A phenylalanine sits on a helix of the target, a YARHG domain-containing protein from Rhodobium, with a tryptophan one turn along and an asparagine-rich loop nearby. This helix and loop form the site for a nanobody of 113 residues. Every structure and binding effect described here is computed, and none has been measured.

Target sequence: MTTTRISTRLAVAAALAAPLMLGIAAQPAAAKDIQDICRNYAQRAVDDNAENVRMNCGFNGNRWNASKQFHAAWCRERKANRGKMRDQEQERAKQLQKCANKNKPRRDKKG

Starting nanobody: EVQLVESGGGVVQPGGSLRLSCVASRINFRLKESAWYRQTPGNQRDWLATILSDGFRVYADSVKGRFTVSRDNAKNTVYLQMNSLRPEDTALYYCRDDGTGYWGQGTLVTVSS

In silico complex, binder last:
């Protein structure tokens, strides 16, 4: 009868909406936190590489990878390990400072 | 001068598999940290997979679970095993040495029914 067809169509419509709801529900809060942490880490990593390029430091390797997607994926595979991220960020900062110092004239000795 | 040389591209049906290889042109150049990229006409090269010097592997979301990067240190060769290929995987595939920034010339993969 008409009620059975309506119920069947409503059940199908609810099932069609469920894929969107399942996609959201399949990402628990801890997984979203890692994705946000790693997106922010990856942005900092490519910003550091932009300085490498701007100063013509010539640094290469995966610490200096230009792909934001690479850094985000690396971070997620390391489960946003704070020690590993800190080690990369500290090494990039150290190398950038070394590059900046090499480009500064030494007033008394270069004069 | 070092060149990277990719091989193993070809035409396959959807759902098929291919294995790409990458070697260096010089015998004394070691492939330590290598990556695979692909490019379609009119687009930038997209990063796909990287193998780090310690063997750690990293994948783009679009290929994770279907592609596997590996290195055979004895043969100084990096591979990309591509499974469950889809038409959108059709592209020119490049190997890159991440330490030097050198690129290969590319090998064409076409996935069509």
């Amino acid at each position: 009868m008409t009620t059975t067809r309506i119920s069947t169509r409503l059940a199908v419509a609810a099932a069609l909406a469920a894929p969107l709801m399942l996609g959201i529900a399949a990402q628990p809060a801890a997984a979203k936190d890692i994705q946000d942490i790693c997106r922010n880490y990856a942005q900092r990593a490519v910003d550091d590489n932009a300085e490498n390029v701007r100063m013509n430091c010539g640094f290469n390797g995966n610490r200096w990878n230009a792909s934001k997607q690479f850094h985000a994926a690396w971070c997620r595979e390391r489960k946003a390990n704070r020690g590993k991220m800190r080690d990369q960020e500290q090494e990039r900062a150290k190398q950038l400072q070394k590059c900046a110092n090499k480009n500064k004239p030494r007033r008394d000795k270069k004069g | 001068e070092v060149q990277l040389v990719e091989s193993g591209g070809g035409v396959v049906q959807p759902g098929g598999s291919l294995r790409l290889s990458c070697v260096a042109s010089r015998i004394n150049f070691r492939l330590k940290e290598s990556a695979w990229y692909r490019q379609t006409p009119g687009n930038q090269r997209d990063w796909l997979a990287t193998i780090l010097s310690d063997g750690f592997r990293v994948y783009a979301d679009s290929v994770k679970g279907r592609f596997t990067v590996s290195r055979d240190n004895a043969k100084n060769t990096v591979y990309l095993q591509m499974n469950s290929l889809r038409p959108e995987d059709t592209a020119l595939y490049y190997c890159r040495d991440d330490g030097t920034g050198y690129w290969g010339q590319g090998t064409l993969v076409t996935v069509s029914s």

Residues are numbered sequentially along each chain, not by an antibody scheme. Each candidate makes substitutions in the template, the best nanobody so far, and is compared with it.

## Candidate 1

Problem: In the nanobody's CDR2, Thr50 rests against target Phe70. In CDR3, Asp98 hydrogen-bonds to target Asn62 and pairs backbones with Gly61. What do Thr50 to Gly and Asp98 to Tyr do?

Solution: The pair ranks far worse, with no reliable docking. Glycine removes a packing side chain and tyrosine adds bulk beside the loop; either could be responsible.

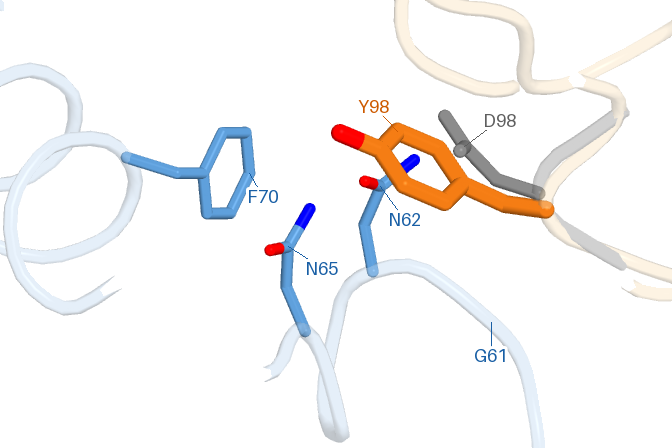
Asp98 to Tyr, overlaid on the template's pose near target Gly61, Asn62, Asn65 and Phe70, with the old side chain gray, the new orange and target residues blue. The close-ups each come from a single predicted structure, whose polar contacts are dashed; only those that persist from model to model count as bonds in the text.

## Candidate 2

Problem: What if the same contacts with target Phe70 and the loop are tested with Thr50 to Tyr and Asp98 to His?

Solution: This candidate comes out far behind in the prediction. Its placement is uncertain, so neither ring can be blamed individually.

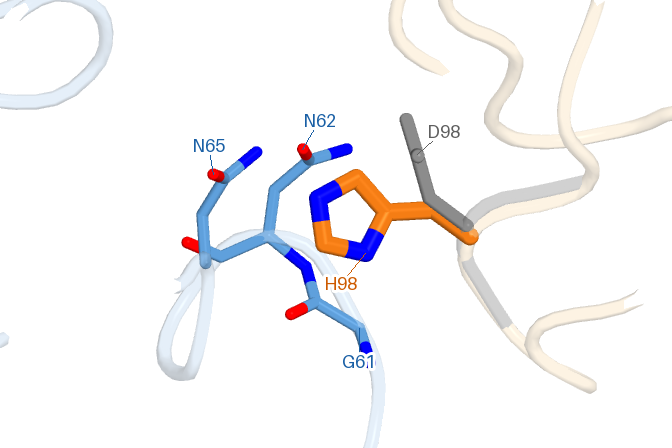
Asp98 to His, overlaid on the template's pose near target Gly61, Asn62 and Asn65.

## Candidate 3

Problem: How does Thr50 to Met, on its own, fare against target Phe70?

Solution: It is predicted to diminish binding greatly, and no dependable pose emerges. Methionine usually suits aromatic neighbors, so this spot may need threonine's compact, branched shape or its hydroxyl.

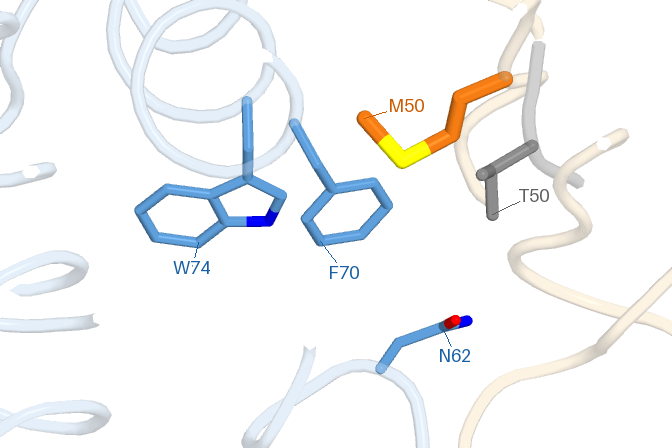
Thr50 to Met, with target Asn62, Phe70 and Trp74.

## Candidate 4

Problem: Val58 in CDR2 lies against target Phe70, Ala73 and Trp74, and Thr50 shares Phe70. What follows from Thr50 to Asp with Val58 to Ala?

Solution: The candidate ranks far worse and has no settled position. A charge beside a hydrophobic patch and a smaller side chain over it are both plausible costs.

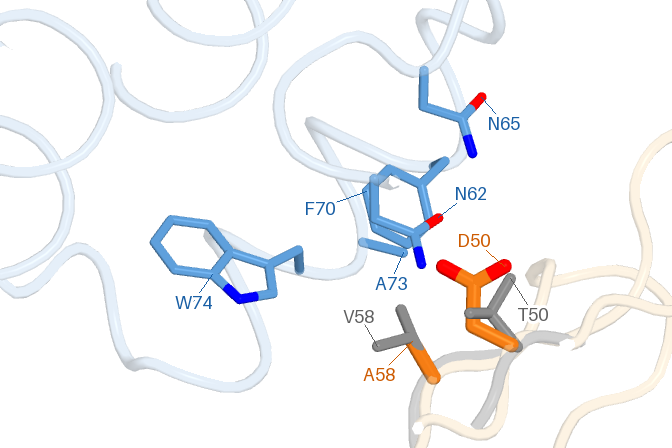
Val58 to Ala and Thr50 to Asp, overlaid on the template's pose near target Phe70, Ala73 and Trp74.

## Candidate 5

Problem: Tyr59 in CDR2 only grazes target Ala73. Does Tyr59 to Asn matter?

Solution: It ranks worse. Asn59 grazes Ala73 too, and the nanobody's Val58 gains contact with target Glu77, so the contacts do not explain the drop.

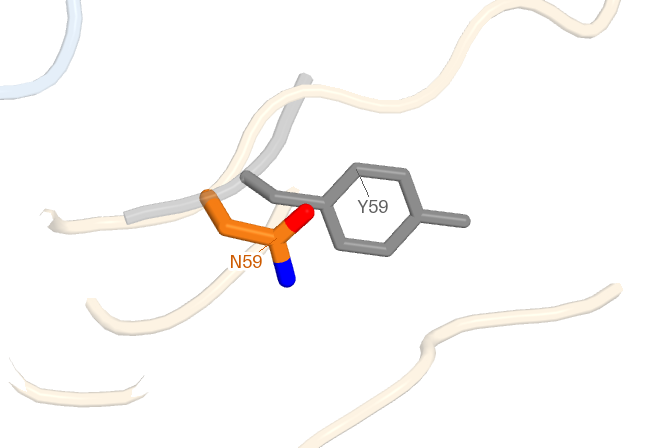
Tyr59 to Asn, with no target residue close enough to draw.

## Candidate 6

Problem: Val58 covers target Phe70, Ala73 and Trp74, while Gly99 in CDR3 brushes target Asn60 and Gly61. What about Val58 to Thr with Gly99 to Gln?

Solution: Predicted binding falls sharply, without a trustworthy pose. Threonine puts a hydroxyl on a greasy surface, and glutamine may restrict CDR3.

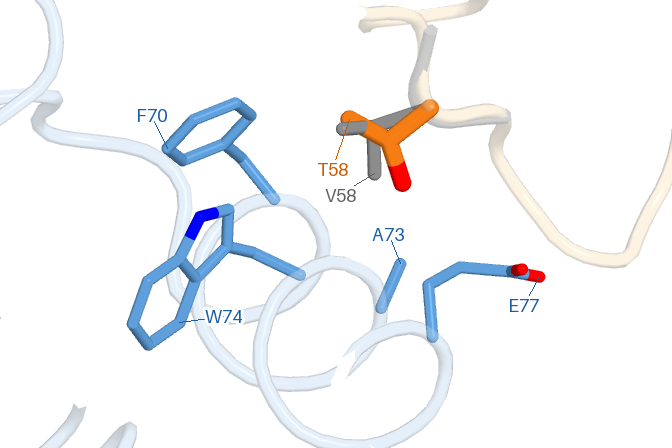
Val58 to Thr, overlaid on the template's pose near target Phe70, Ala73, Trp74 and Glu77.

## Candidate 7

Problem: Asp54 in CDR2 makes only marginal contact with target Arg78. What does Asp54 to Phe bring?

Solution: It comes out far behind in the prediction. The pose shifts, with Phe54 lying against target Glu77 and hydrogen-bonding to it through the backbone, and the nanobody's Leu52 gaining Phe70, Ala73 and Glu77. But its Trp47, Phe56 and Val58 lose target Gln69, Arg78 and Trp74, respectively. The new contacts apparently cannot replace the old.

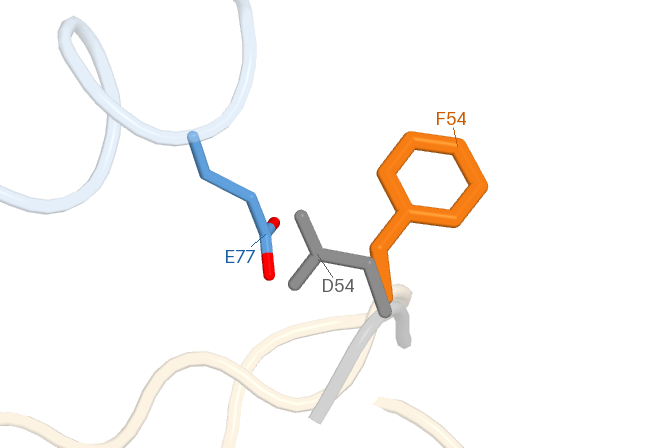
Asp54 to Phe beside target Glu77, with the old binder overlaid on the new pose.

## Candidate 8

Problem: Phe56 in CDR2 leans on target Glu77 and Arg78, and Thr50 on Phe70. How do Thr50 to Asp and Phe56 to Ile fare?

Solution: They rank far worse, leaving the docking unresolved. Losing a flat ring beside arginine may hurt, but Asp50 could account for the result alone.

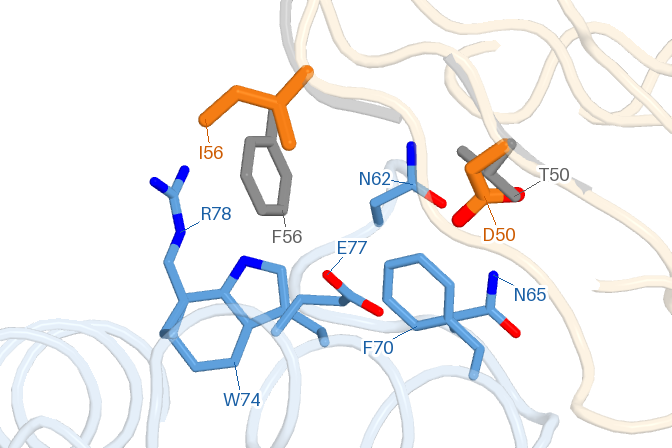
Thr50 to Asp and Phe56 to Ile, overlaid on the template's pose near target Phe70, Trp74, Glu77 and Arg78.

## Candidate 9

Problem: Thr50 and Val58 both meet target Phe70. What happens when both grow, with Thr50 to Tyr and Val58 to Ile?

Solution: The pair is predicted to diminish binding greatly, and no convincing complex forms. Crowding is possible, though the mild isoleucine substitution cannot be judged separately.

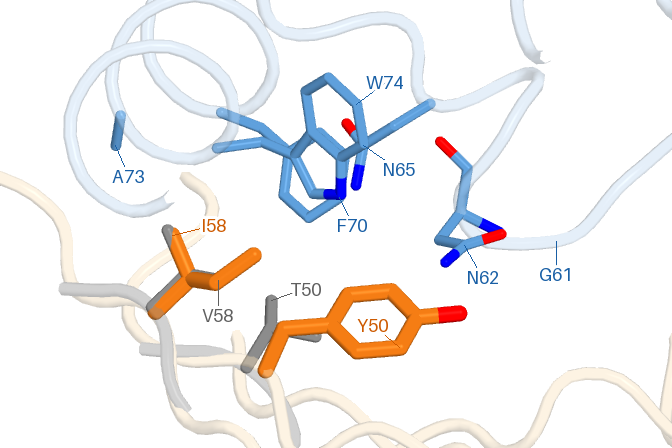
Val58 to Ile and Thr50 to Tyr, with target Asn62, Phe70, Ala73 and Trp74.

## Candidate 10

Problem: Glu33 in CDR1 hydrogen-bonds to target Asn62. What is the effect of Glu33 to Thr?

Solution: It ranks far worse. Thr33 hardly reaches Asn62, and the nanobody's Asp98 loses its hydrogen bonds to both Gly61 and Asn62. A carboxylate at 33 seems to help hold the target's loop against CDR3.

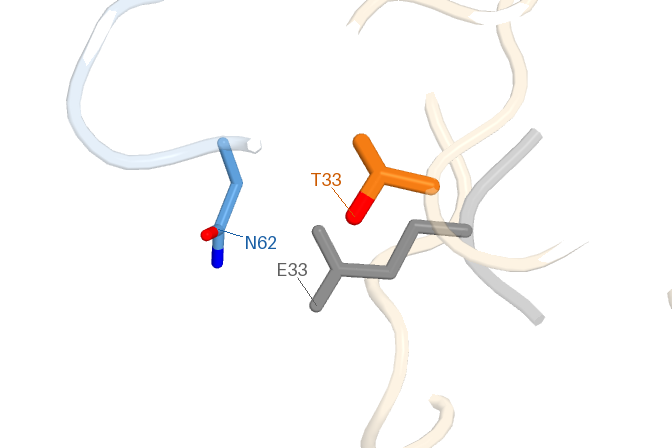
Glu33 to Thr, with target Asn62.

## Candidate 11

Problem: Asp98 bonds to target Gly61 and Asn62, and Thr100 in CDR3 skims Asn60. What do Asp98 to Leu and Thr100 to Val change?

Solution: The candidate falls far behind in the prediction. Leu98 keeps the backbone pairing and nestles against Gly61 and Asn62, without the Asn62 hydrogen bond, while Val100 forms a backbone hydrogen bond to Asn60. Two nonpolar side chains may suit this polar loop poorly.

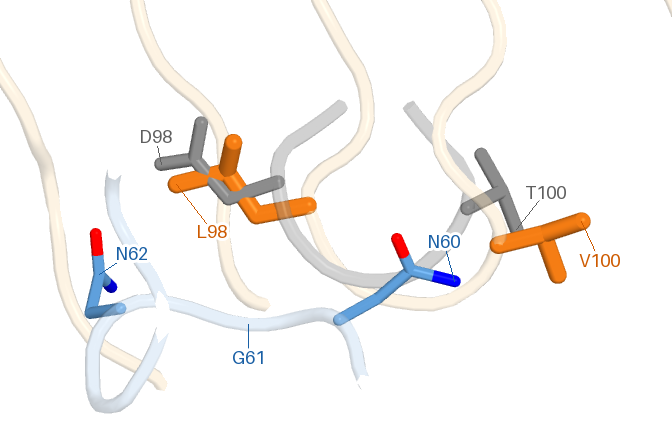
Asp98 to Leu and Thr100 to Val, with target Asn60, Gly61 and Asn62.

## Candidate 12

Problem: Target Asn62 has a hydrogen bond with Glu33 and packing from Leu52 in CDR2. What comes of Glu33 to His with Leu52 to Ser?

Solution: The pair ranks far worse, with no clear binding mode. Removing both the carboxylate and the leucine's bulk probably leaves Asn62 poorly held.

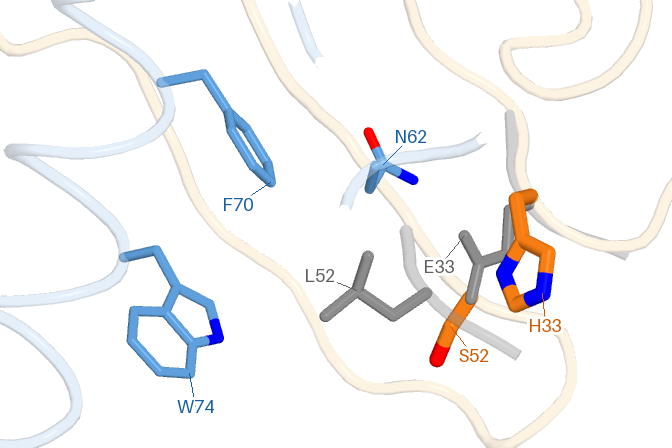
Leu52 to Ser and Glu33 to His, overlaid on the template's pose near target Asn62, Phe70 and Trp74.

## Candidate 13

Problem: Leu52 contacts target Asn62, and Val58 contacts Phe70, Ala73 and Trp74. How do Leu52 to Ile and Val58 to Asn compare?

Solution: They are predicted to diminish binding sharply, and the pose is doubtful. A polar amide on the hydrophobic patch is the likelier cause, though isoleucine's branching may contribute.

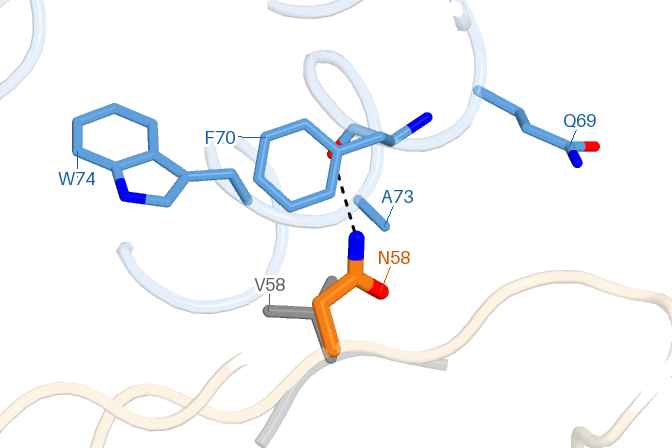
Val58 to Asn, with target Gln69, Phe70, Ala73 and Trp74.

## Candidate 14

Problem: Glu33 bonds to target Asn62, and Gly99 lightly meets Asn60 and Gly61. What about Glu33 to Arg with Gly99 to Arg?

Solution: This candidate ranks far worse and cannot be placed reliably. It loses the carboxylate at 33 and adds two positive charges near target Arg63, which may repel them.

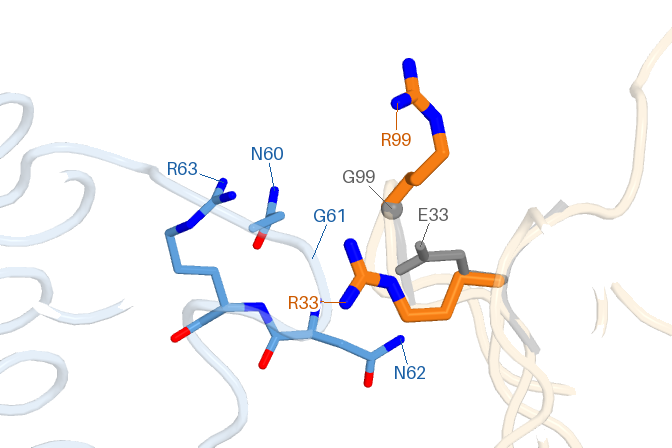
Gly99 to Arg and Glu33 to Arg, overlaid on the template's pose near target Asn60, Gly61, Asn62 and Arg63.

## Candidate 15

Problem: Thr50 touches target Phe70, and Asp98 holds Gly61 and Asn62. What results from Thr50 to Phe with Asp98 to Ser?

Solution: The prediction puts them far behind, again without a credible pose. Every candidate replacing Thr50 has ended this way, so serine need not be at fault.

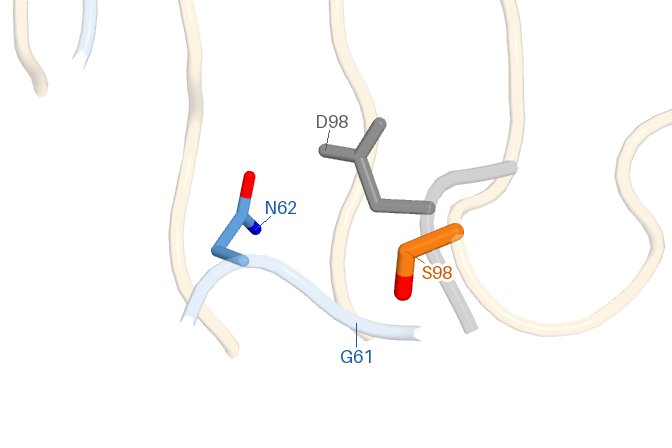
Asp98 to Ser, overlaid on the template's pose near target Gly61 and Asn62.

## Candidate 16

Problem: Leu52 packs against target Asn62, while its CDR2 neighbor Ser53 has no consistent target contact. What do Leu52 to Phe and Ser53 to Asp do?

Solution: The pair is predicted to boost binding and becomes the template. Phe52 keeps Asn62 and also reaches target Phe70 and Trp74, while Asp53 makes no lasting contact. The nanobody's framework Tyr37 gains a hydrogen bond to target Asn65 and Val58 reaches Glu77, although Asp98 loses its Asn62 hydrogen bond. A ring bridging loop and helix is the likely benefit, but it was not tested alone.

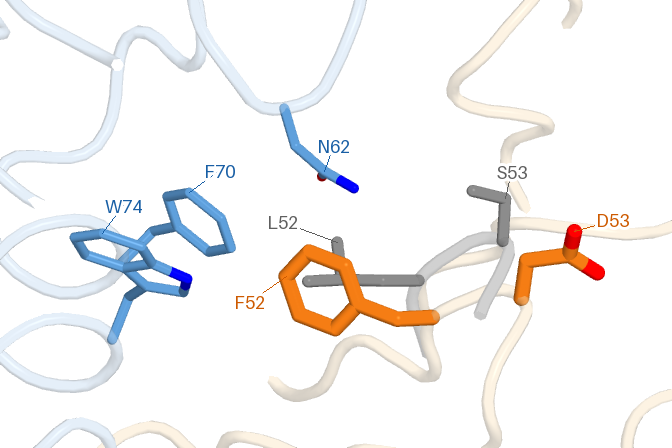
Leu52 to Phe and Ser53 to Asp, with target Asn62, Phe70 and Trp74.

## Candidate 17

Problem: In the new template, Phe56 lies on target Glu77 and Arg78, and Asp98 meets Gly61 and Asn62. What follows from Phe56 to Gly with Asp98 to Phe?

Solution: The candidate ranks far worse. Gly56 loses regular contact, and Phe98 touches Gly61 and Asn62 without the backbone pairing. The nanobody's Asp61 gains a backbone hydrogen bond to target Gln69, but its Trp47, Phe52 and Val58 lose Ala73, Asn62 and Trp74, respectively. The grip seems to loosen at both ends.

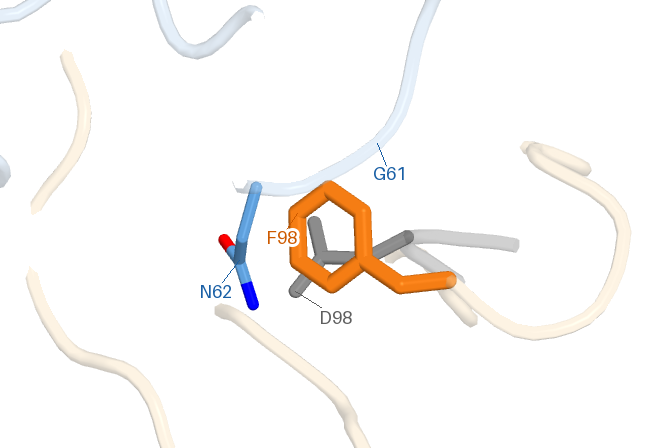
Asp98 to Phe, with target Gly61 and Asn62.

## Candidate 18

Problem: Asp98 pairs backbones with target Gly61 and rests on Asn62. What does Asp98 to His do alone?

Solution: It comes out ahead in the prediction and is carried forward. His98 keeps the pairing, hydrogen-bonds to the backbone of target Asn60 and contacts Gly61, Asn62 and Asn65. This polar ring's wider hold apparently outweighs Val58 losing target Phe70 and Glu77. That points to Tyr50 as the trouble in candidate 2, although the template differed.

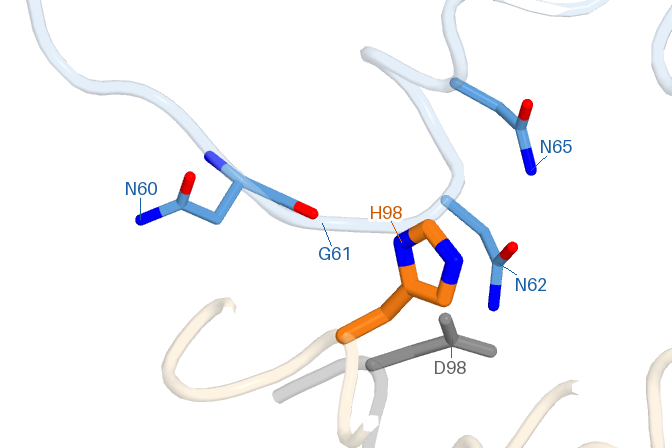
Asp98 to His, with target Asn60, Gly61, Asn62 and Asn65.

## Candidate 19

Problem: Glu33 bonds to target Asn62, and His98 spans Asn60, Gly61, Asn62 and Asn65. How do Glu33 to Asp and His98 to Glu fare?

Solution: They rank better, and both are kept. Asp33 preserves the Asn62 hydrogen bond, while Glu98 retains only the Gly61 pairing and packing on Asn62. These contacts do not explain the gain, and neither substitution can be credited alone.

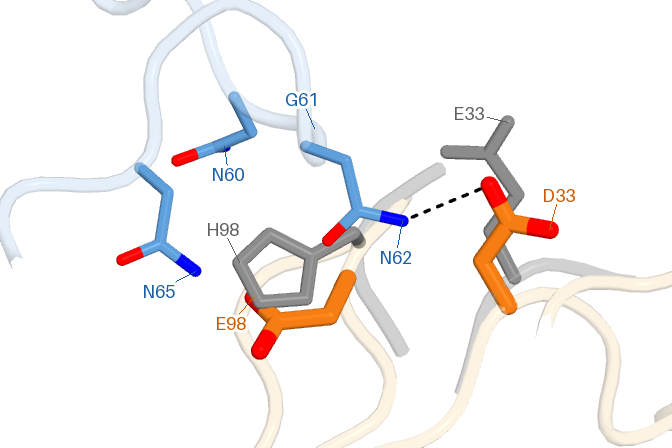
His98 to Glu and Glu33 to Asp, with target Asn60, Gly61, Asn62 and Asn65.

## What the target wants

Candidate 19 is the best overall, ranking far better than the start with a confidently predicted interface. It carries Glu33 to Asp, Leu52 to Phe, Ser53 to Asp and Asp98 to Glu.

Final nanobody: EVQLVESGGGVVQPGGSLRLSCVASRINFRLKDSAWYRQTPGNQRDWLATIFDDGFRVYADSVKGRFTVSRDNAKNTVYLQMNSLRPEDTALYYCRDEGTGYWGQGTLVTVSS

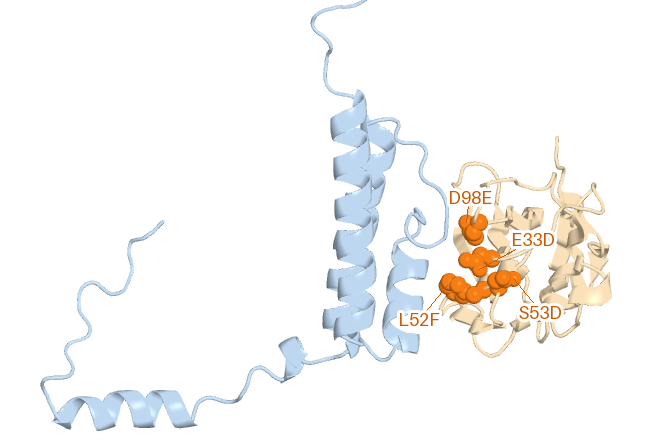
The final complex, with the target pale blue, the nanobody pale orange and side chains that differ from the start as orange spheres.

On the target's helix, the predictions favor close, largely hydrophobic packing. The nanobody's Thr50, Phe52 and Val58 surround target Phe70, with the latter two also reaching Trp74, and framework Trp47 covers Gln69, Phe70 and Ala73. Phe56 lies on target Glu77 and Arg78. Framework Asp61 and Lys64, never varied, form salt bridges with target Arg76 and Glu77, respectively.

At the target's loop, they favor polar partners: a carboxylate at nanobody position 33 for Asn62, Tyr37 for Asn65, and glutamate or histidine at 98, whose backbone pairs with Gly61. Thr100 adds a backbone hydrogen bond to Asn60.

The predictions argue against replacing Thr50 or Tyr59, removing the acid at 33, or putting phenylalanine at 54. With less certainty, because these substitutions came in pairs, they also disfavor small or polar residues at 58, losing the ring at 56, nonpolar residues at 98 and long side chains at 99.